# Substitutions in an antibody Fv directed at a tetratricopeptide repeat protein

The target is a bacterial tetratricopeptide repeat protein.

Target sequence: MLESLEKMLAKGADNSLLRFGLGKGYLDLKDNAKAAEHLQRCVEFDPKYSAAWKLLGKAQLGQGDNAGARHAWEKGIEAALAHGDKQAEKEMAVFLKKLDRQA

Starting Fv, numbered sequentially along each chain: VH: QVQLVQSGAEVKKPGSSVKVSCKASGYTLDERFISWVRQAPGQGLEWIGGIVEFLGLLNYNAKFQGRVTITVDKSTTTAYMELSSLRSEDTAVYFCARDGDDFVGFGMAVWGQGTTVTVSS VL: DIQMTQSPSSLSASVGDRVTITCKASQSIGTNLAWYQQKPGKAPKFLIYASDKLASGVPDRFSGSGSGTDFTLTISSLQPEDFATYFCQQLASLYWTFGQGTKLEIK

Folding the sequences together gives this model.
Amino acid sequence: MLESLEKMLAKGADNSLLRFGLGKGYLDLKDNAKAAEHLQRCVEFDPKYSAAWKLLGKAQLGQGDNAGARHAWEKGIEAALAHGDKQAEKEMAVFLKKLDRQA
Amino acid sequence: QVQLVQSGAEVKKPGSSVKVSCKASGYTLDERFISWVRQAPGQGLEWIGGIVEFLGLLNYNAKFQGRVTITVDKSTTTAYMELSSLRSEDTAVYFCARDGDDFVGFGMAVWGQGTTVTVSS
Amino acid sequence: DIQMTQSPSSLSASVGDRVTITCKASQSIGTNLAWYQQKPGKAPKFLIYASDKLASGVPDRFSGSGSGTDFTLTISSLQPEDFATYFCQQLASLYWTFGQGTKLEIK
């Protein structure tokens, strides 16, 4: 999966689906820096896609960027509310509460 | 040869739900972007949503958010689209489609035959 | 959402004519644009991906061009089997949208 997506990026393909897949793939491999890079591009394509904000915050937290993670999850909740995605909203609210207790 | 075979036509009452199936033959569905599109009589194409089960990617057109559920059953290589709280304007042909041989969603290369859903009182 | 506007909504042409259909995006989509052909009672057929690349089995009289916001589909010499409705689709966003369609009628 990840290798196939990297080949497409190398050929000049660039869209929200590709960036989400790359971000998710690198997050699963614990490469938080690459995950954050691709997920940042994904939310630039689709600021309304709350799942991308959720994963971006996870990657940024893994980098020790707590301020970035907070911003990502706040933007993700905003996007989830705009689209009526209750599950995503609730998940990120939990993440923000956990972040507050660790700060 | 890859085929997507959809369930048969349905006649539904307003307020009910419909669940359309889309069975793939010749490969698995979990690594493919499976998309659902509808076309009301005499109208254009409207994207409903899509799924890549392996990535946990699930996305819906905001118009259908809260009424639509898209799933994949890997054991039967079947995708499903369920639309609830049906209204007369949901009368349409519903298509499933998947991406081409490349993963990245360059377009919907393979289409099911369509399932006519009629909502009437 | 990214709005896709096709022009014209319909046209009539003769066999052998060169036909051009345009599609305009409300914001830049790079080359993330596909074209489909649909005949009455049938599922759409994949024609063009990535703005200018032919899908498998599509005759080379079909071509696509454009990037950013302005895209064209061209049929260099119209054949009787080409009468259909043509749709563009943007795939830059995960919130995919289609143009309203262009109905091509043979005179």

All structures and effects on binding described here are computed predictions, not measurements.

## Round 1

The first substitutions are E to K at heavy-chain position 31 and A to L at light-chain position 92. The glutamate has no stable contact, while the alanine forms a backbone hydrogen bond with target S16.

Computed binding goes up, and this variant becomes the parent sequence. Heavy-chain K31 rests against target M1, and light-chain L92 keeps the backbone bond while reaching target F45. Covering these nonpolar side chains probably helps, although the two contributions cannot be separated.

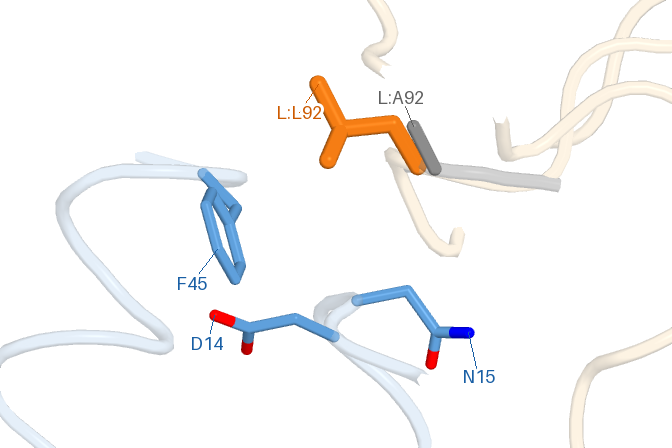
A to L at light-chain position 92 beside target D14, N15 and F45, with the old side chain gray, the new one orange and target residues blue. Here and below, any dashes link polar atoms that lie close in one sampled model; some don't hold up in repeat predictions, and the text doesn't count them.

## Round 2

F to G at heavy-chain position 103 accompanies Y to F at light-chain position 95. Heavy-chain F103 only grazes target M8, whereas the tyrosine lies against target K48, Y49 and H83 and hydrogen-bonds to the K48 backbone.

The modelled interaction is essentially unchanged, and the parent sequence stays. Light-chain F95 loses the hydrogen bond but keeps the packing and adds target D46. Neither the hydroxyl nor the heavy-chain ring appears essential.

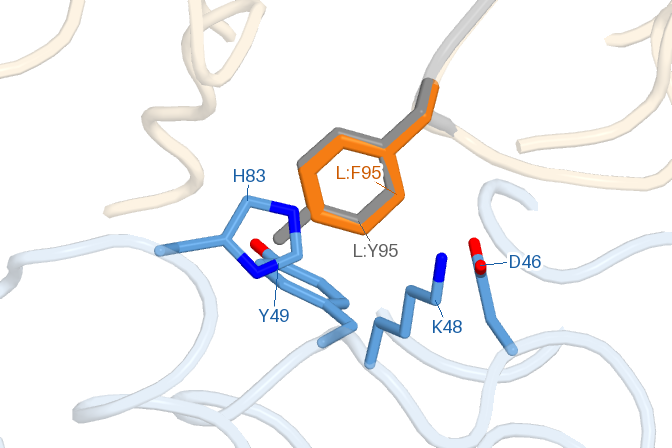
Y to F at light-chain position 95, with target D46, K48, Y49 and H83.

## Round 3

The heavy chain receives N to M at position 59 and V to L at position 104. The asparagine touches target Y49, and the valine target L5 and L17.

The result is a predicted loss, so both are dropped. Methionine still meets Y49, while leucine exchanges L5 for target M8. Elsewhere, light-chain Y95 loses its hydrogen bond to target K48, suggesting that the larger side chains shift the fit.

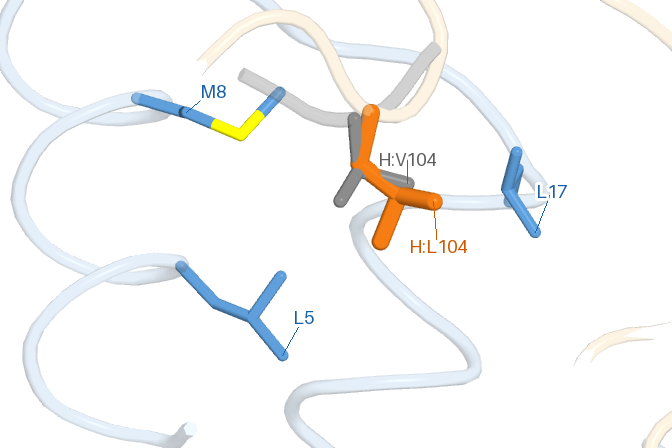
V to L at heavy-chain position 104, with target L5, M8 and L17.

## Round 4

This round pairs L to I at heavy-chain position 57, which contacts target F20, with Y to E at light-chain position 95, which contacts target K48, Y49 and H83.

Computed binding holds level, and neither is adopted. Isoleucine touches target L17 as well as F20, and glutamate trades the tyrosine's contacts for a hydrogen bond to H83. The new interactions may offset those lost.

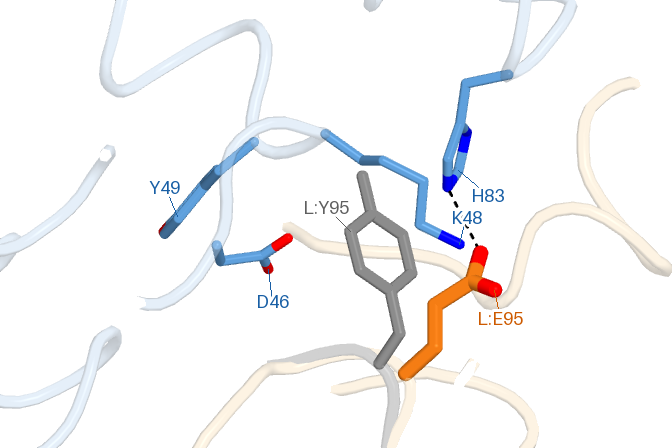
Y to E at light-chain position 95, with target D46, K48, Y49 and H83.

## Round 5

L to R at heavy-chain position 55 is combined with Y to F at light-chain position 95. The leucine sits against target G21 and K24, and the tyrosine against target K48, Y49 and H83.

The modelled interaction gets much weaker, and the variant is discarded. Arginine contacts target M1 instead, and phenylalanine retains only H83. Since the light-chain substitution appears tolerated in round 2, arginine is the likelier cause, perhaps because a charge suits this partly nonpolar helix surface poorly.

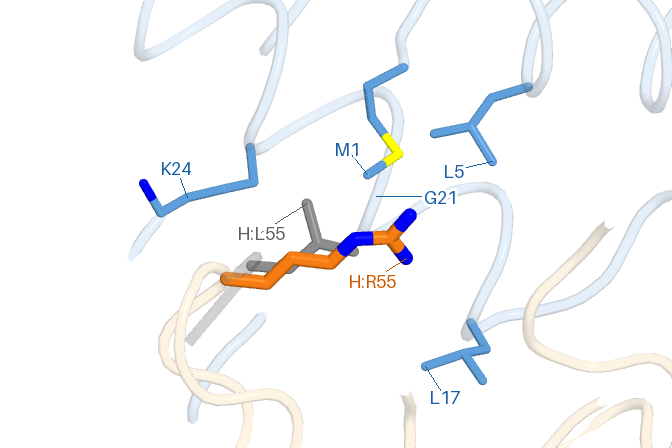
L to R at heavy-chain position 55, with target M1, L5, L17, G21 and K24.

## Round 6

The light chain takes L to S at both positions 92 and 94. The first leucine covers target F45, and the second target S16, L17 and Y49.

Computed binding goes down, leaving the parent sequence in place. Both serines keep the backbone hydrogen bonds, and light-chain S94 adds a side-chain bond to target D46. They no longer reach F45 or L17, however, and this lost hydrophobic packing may outweigh the new bond.

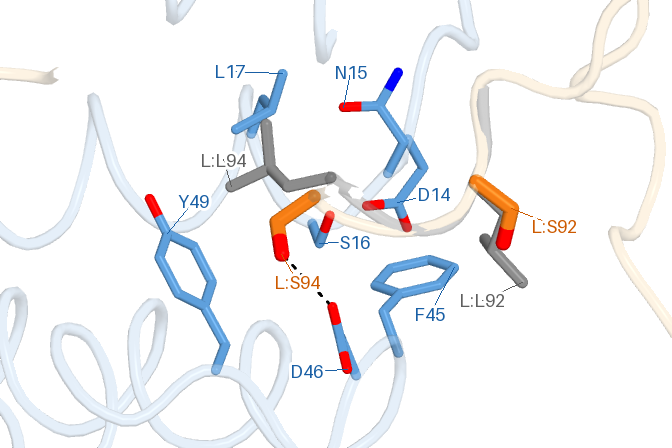
L to S at light-chain positions 92 and 94, with target S16, L17, F45, D46 and Y49.

## Round 7

F to Q at heavy-chain position 106 comes with S to L at light-chain position 93. The phenylalanine touches target A13, and the serine hydrogen-bonds to target D46.

A predicted loss follows, and neither is kept. Glutamine meets target M8, while leucine lies against target F45 and D46 without the hydrogen bond. Neighbouring light-chain L94 loses its backbone bonds to target S16 and D46, so disruption of this polar network is a plausible cause.

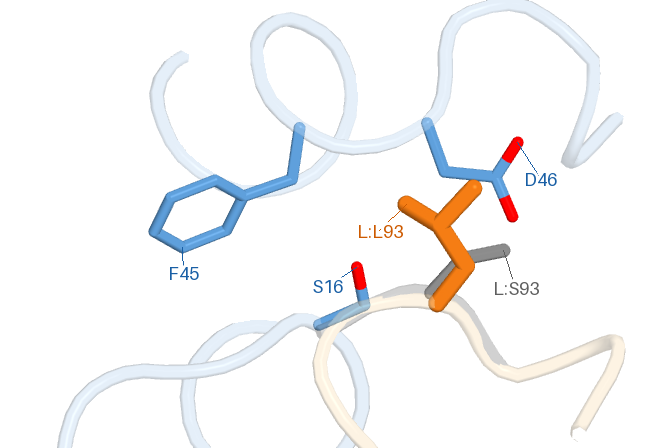
S to L at light-chain position 93, with target S16, F45 and D46.

## Round 8

The light-chain substitutions are L to Y at position 91 and L to S at position 94. The former leucine only brushes target N15, while the latter contacts target S16, L17 and Y49.

The modelled interaction gets stronger, and both enter the parent sequence. Serine again hydrogen-bonds to target D46 and touches Y49, while heavy-chain L57 picks up target L17. Tyrosine remains marginal to N15, so its contacts explain little. The contrast with round 6 suggests that serine at 94 is workable when light-chain L92 remains or tyrosine occupies position 91.

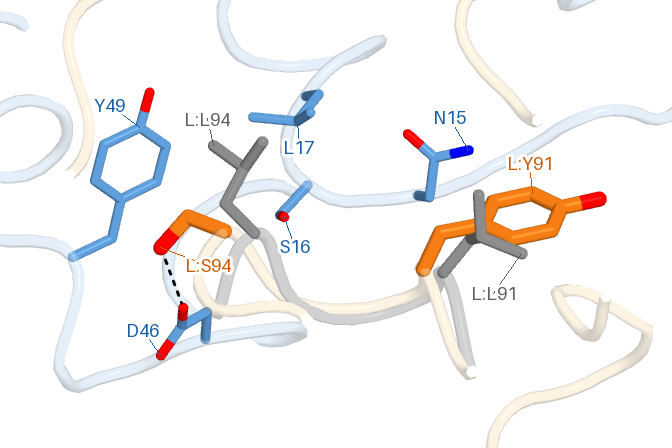
L to Y at light-chain position 91 and L to S at 94, with target N15, S16, L17, D46 and Y49.

## Round 9

Next in the light chain come Y to S at position 91, at the edge of target N15, and W to Y at position 96, which rests on target L17.

Computed binding falls, and the pair is set aside. Serine has as little contact with N15 as its predecessor, and the new tyrosine scarcely reaches L17. Light-chain S93 also loses its contacts with target S16 and D46. The larger rings may both cover L17 and support the loop's shape.

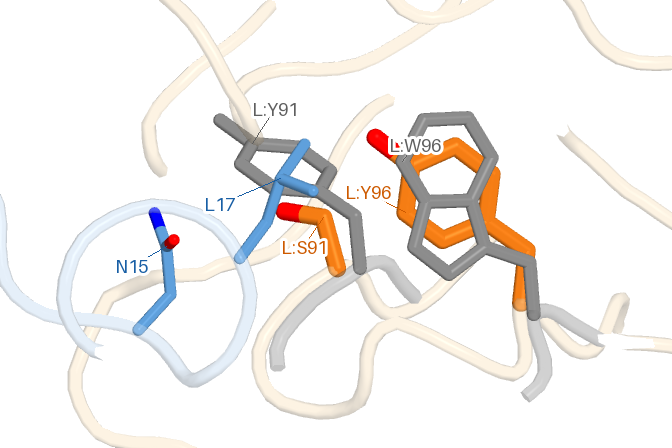
Y to S at light-chain position 91 and W to Y at 96, with target N15 and L17.

## Round 10

L to D at heavy-chain position 55 is paired with S to F at light-chain position 94. The leucine now contacts target M1, while the serine bonds to target D46 and touches Y49.

The predicted loss is large, and the parent sequence stands. Aspartate lies against target K24 instead of M1. Phenylalanine covers target L17 and Y49 but lacks the side-chain bond to D46, and heavy-chain N59 loses hold of Y49. Both the new charge and the added bulk could contribute.

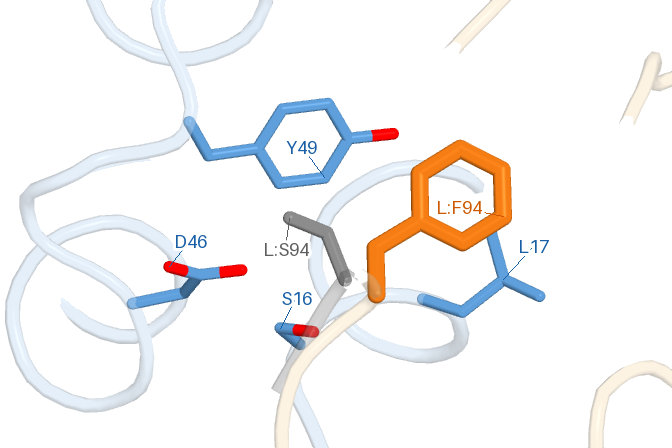
S to F at light-chain position 94, with target S16, L17, D46 and Y49.

## Round 11

The heavy chain carries F to L at position 103 and A to G at position 109. The phenylalanine hardly meets target M8, and the alanine has no persistent target contact.

There is no clear predicted change, so neither is retained. Leucine reaches target M1 and S4, while glycine remains out of contact. As in round 2, position 103 appears permissive.

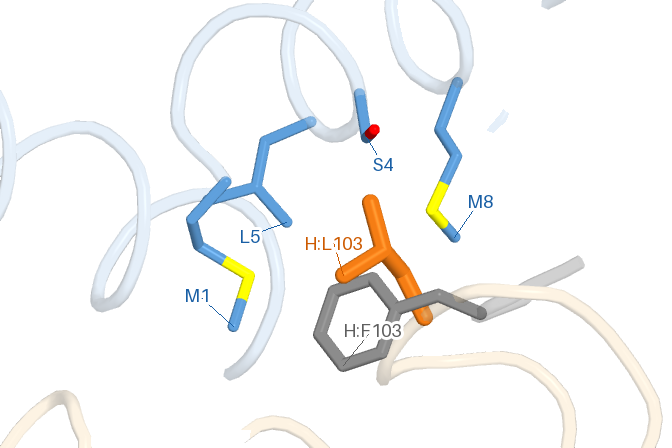
F to L at heavy-chain position 103, with target M1, S4, L5 and M8.

## Round 12

F to M at heavy-chain position 33 joins L to E at heavy-chain position 55. The original residues contact target L17 and M1, respectively.

The modelled interaction weakens, and the variant is dropped. Methionine preserves the L17 contact, but glutamate moves to target K24, and heavy-chain N59 again parts from target Y49. Charges of either sign at position 55 accompany predicted losses, which suggests a preference for a nonpolar residue, although none is tested alone.

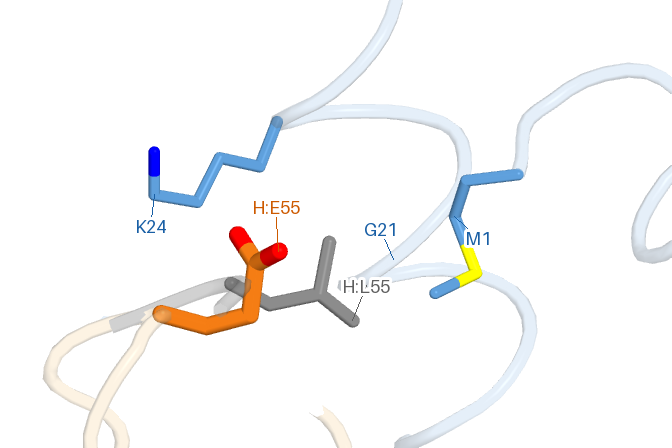
L to E at heavy-chain position 55, with target M1, G21 and K24.

## Round 13

Adjacent heavy-chain residues change, V to D at position 104 and G to F at position 105. Both originally make only glancing contact with target M8.

Computed binding stays about the same, as the parent sequence is retained. Aspartate meets M8, and phenylalanine spreads over target M8, L17 and L18. Any benefit from the ring may be cancelled by placing a carboxylate at 104, against methionine.

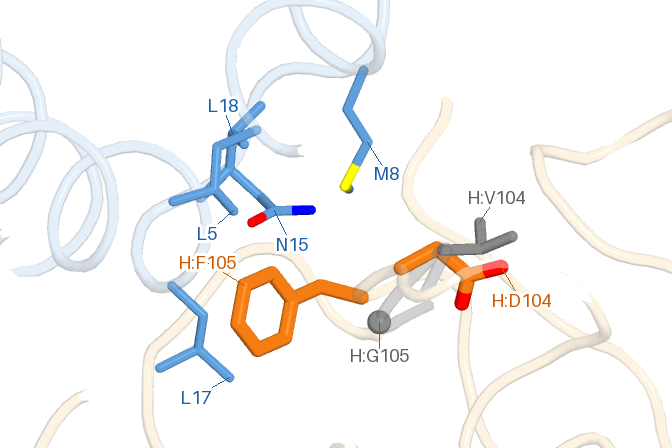
V to D at heavy-chain position 104 and G to F at 105, with target L5, M8, N15, L17 and L18.

## Round 14

G to F at heavy-chain position 105 returns, now with F to E at heavy-chain position 106. The glycine skims target M8, while the existing phenylalanine covers target M8, A13, N15 and L18.

This pair yields a predicted gain and is carried forward. Heavy-chain F105 lies on target L17 and L18 and makes a backbone hydrogen bond to N15, while glutamate retains contact with M8. Heavy-chain framework residues Y60 and Q65 also engage target H83. The ring may be better placed at 105, and an acid better tolerated at 106 than at 104, but neither effect is isolated.

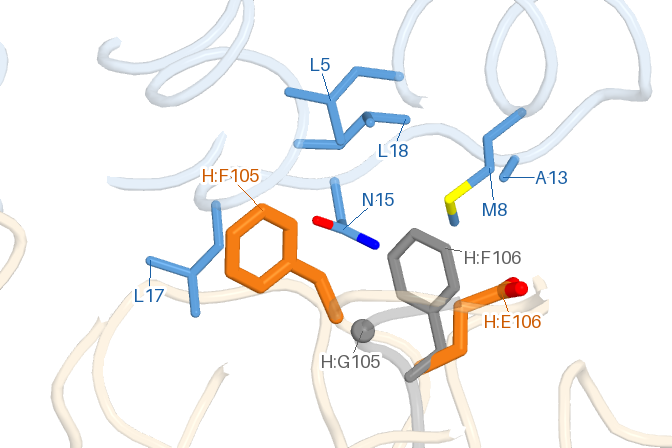
G to F at heavy-chain position 105 and F to E at 106, with target M8, A13, N15, L17 and L18.

## Round 15

The substitutions are N to G at heavy-chain position 59 and S to G at light-chain position 93. The asparagine packs against and hydrogen-bonds to target Y49, and the serine touches target D46.

Computed binding drops, and neither glycine is kept. Heavy-chain G59 has no lasting contact, and light-chain G93 offers only a backbone bond to target S16. Losing the Y49 interaction and making the loops more flexible are both plausible costs.

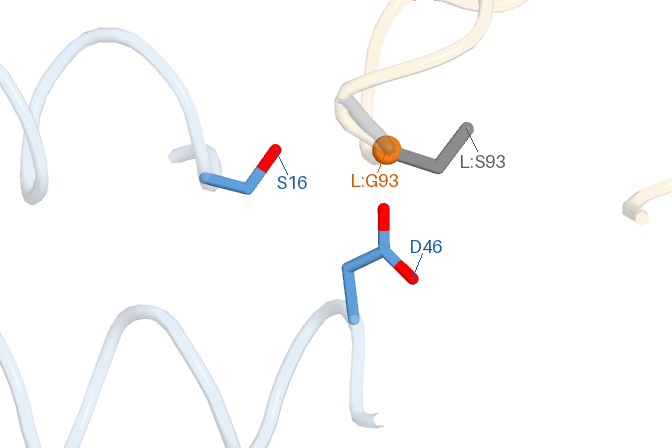
S to G at light-chain position 93, with target S16 and D46.

## Round 16

The heavy chain takes F to L at position 33, which rests on target L17, and N to F at position 59, which bonds to target Y49.

The modelled interaction is weaker than that of the parent sequence, which remains in place. Leucine hardly reaches L17, and the new phenylalanine contacts L17 rather than Y49. Together with rounds 3 and 15, this suggests that a compact polar side chain suits position 59.

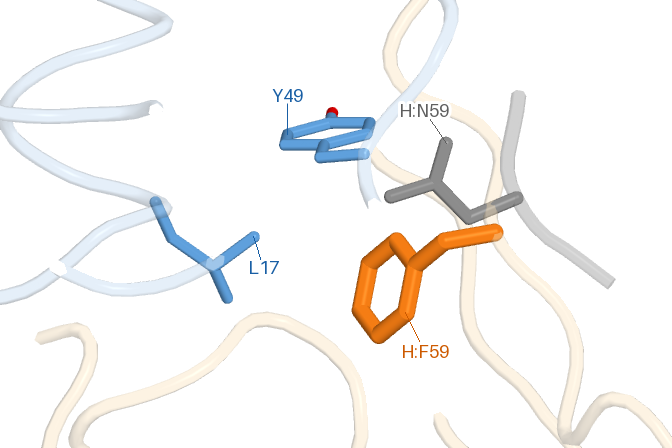
N to F at heavy-chain position 59, with target L17 and Y49.

## Round 17

K to Y at heavy-chain position 31 is tested with D to F at heavy-chain position 102. The lysine lies against target M1, and the aspartate just brushes target M8.

Predicted binding is little altered, and the pair is not adopted. Tyrosine only grazes M1, and phenylalanine finds no stable partner, so both positions seem peripheral.

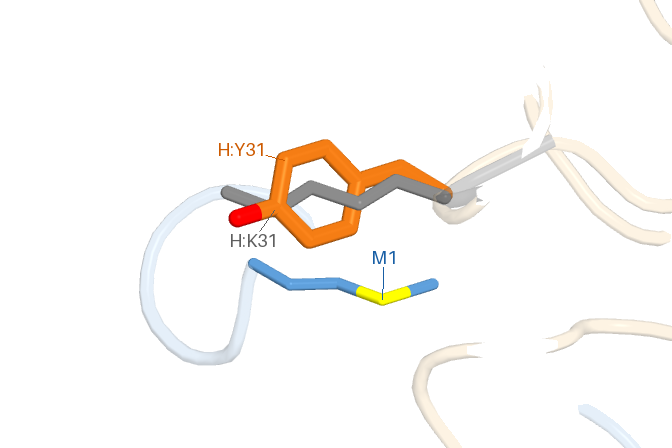
K to Y at heavy-chain position 31, with target M1.

## The resulting design and what the predictions favor

The best design is that of round 14, with a large predicted gain over the start and a confidently modelled interface. Its heavy chain carries E to K at position 31, G to F at 105 and F to E at 106. Its light chain carries L to Y at position 91, A to L at 92 and L to S at 94.

Final sequence: VH: QVQLVQSGAEVKKPGSSVKVSCKASGYTLDKRFISWVRQAPGQGLEWIGGIVEFLGLLNYNAKFQGRVTITVDKSTTTAYMELSSLRSEDTAVYFCARDGDDFVFEGMAVWGQGTTVTVSS VL: DIQMTQSPSSLSASVGDRVTITCKASQSIGTNLAWYQQKPGKAPKFLIYASDKLASGVPDRFSGSGSGTDFTLTISSLQPEDFATYFCQQYLSSYWTFGQGTKLEIK

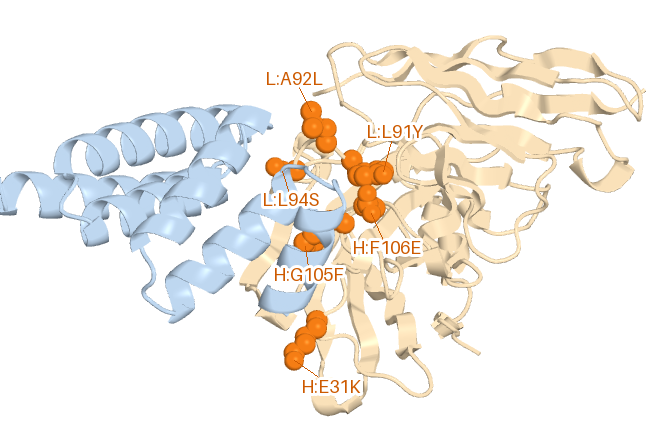
The final complex, with the target pale blue, the binder pale orange and side chains that differ from the start as orange spheres.

Because every round pairs substitutions, preferences at single positions remain inferences. The predictions favor hydrophobic cover for target L17 and L18, supplied by aromatic residues at heavy-chain 33 and 105 and light-chain 96. Around these, they favor nonpolar residues at heavy-chain 55 and 57 for target M1 and F20, and leucine at light-chain 92 for target F45.

The favored polar contacts run from light-chain N32 to target D14 and N15, from light-chain 92 to 94 to target S16 and D46, with serines at 93 and 94, and from heavy-chain N59 to target Y49. Heavy-chain 31, 102 and 103 and light-chain 95 appear more tolerant. The predictions argue against a charge at heavy-chain 55, replacement of heavy-chain N59 or F33, bulky residues at light-chain 93, and smaller side chains at light-chain 91, 92 and 96.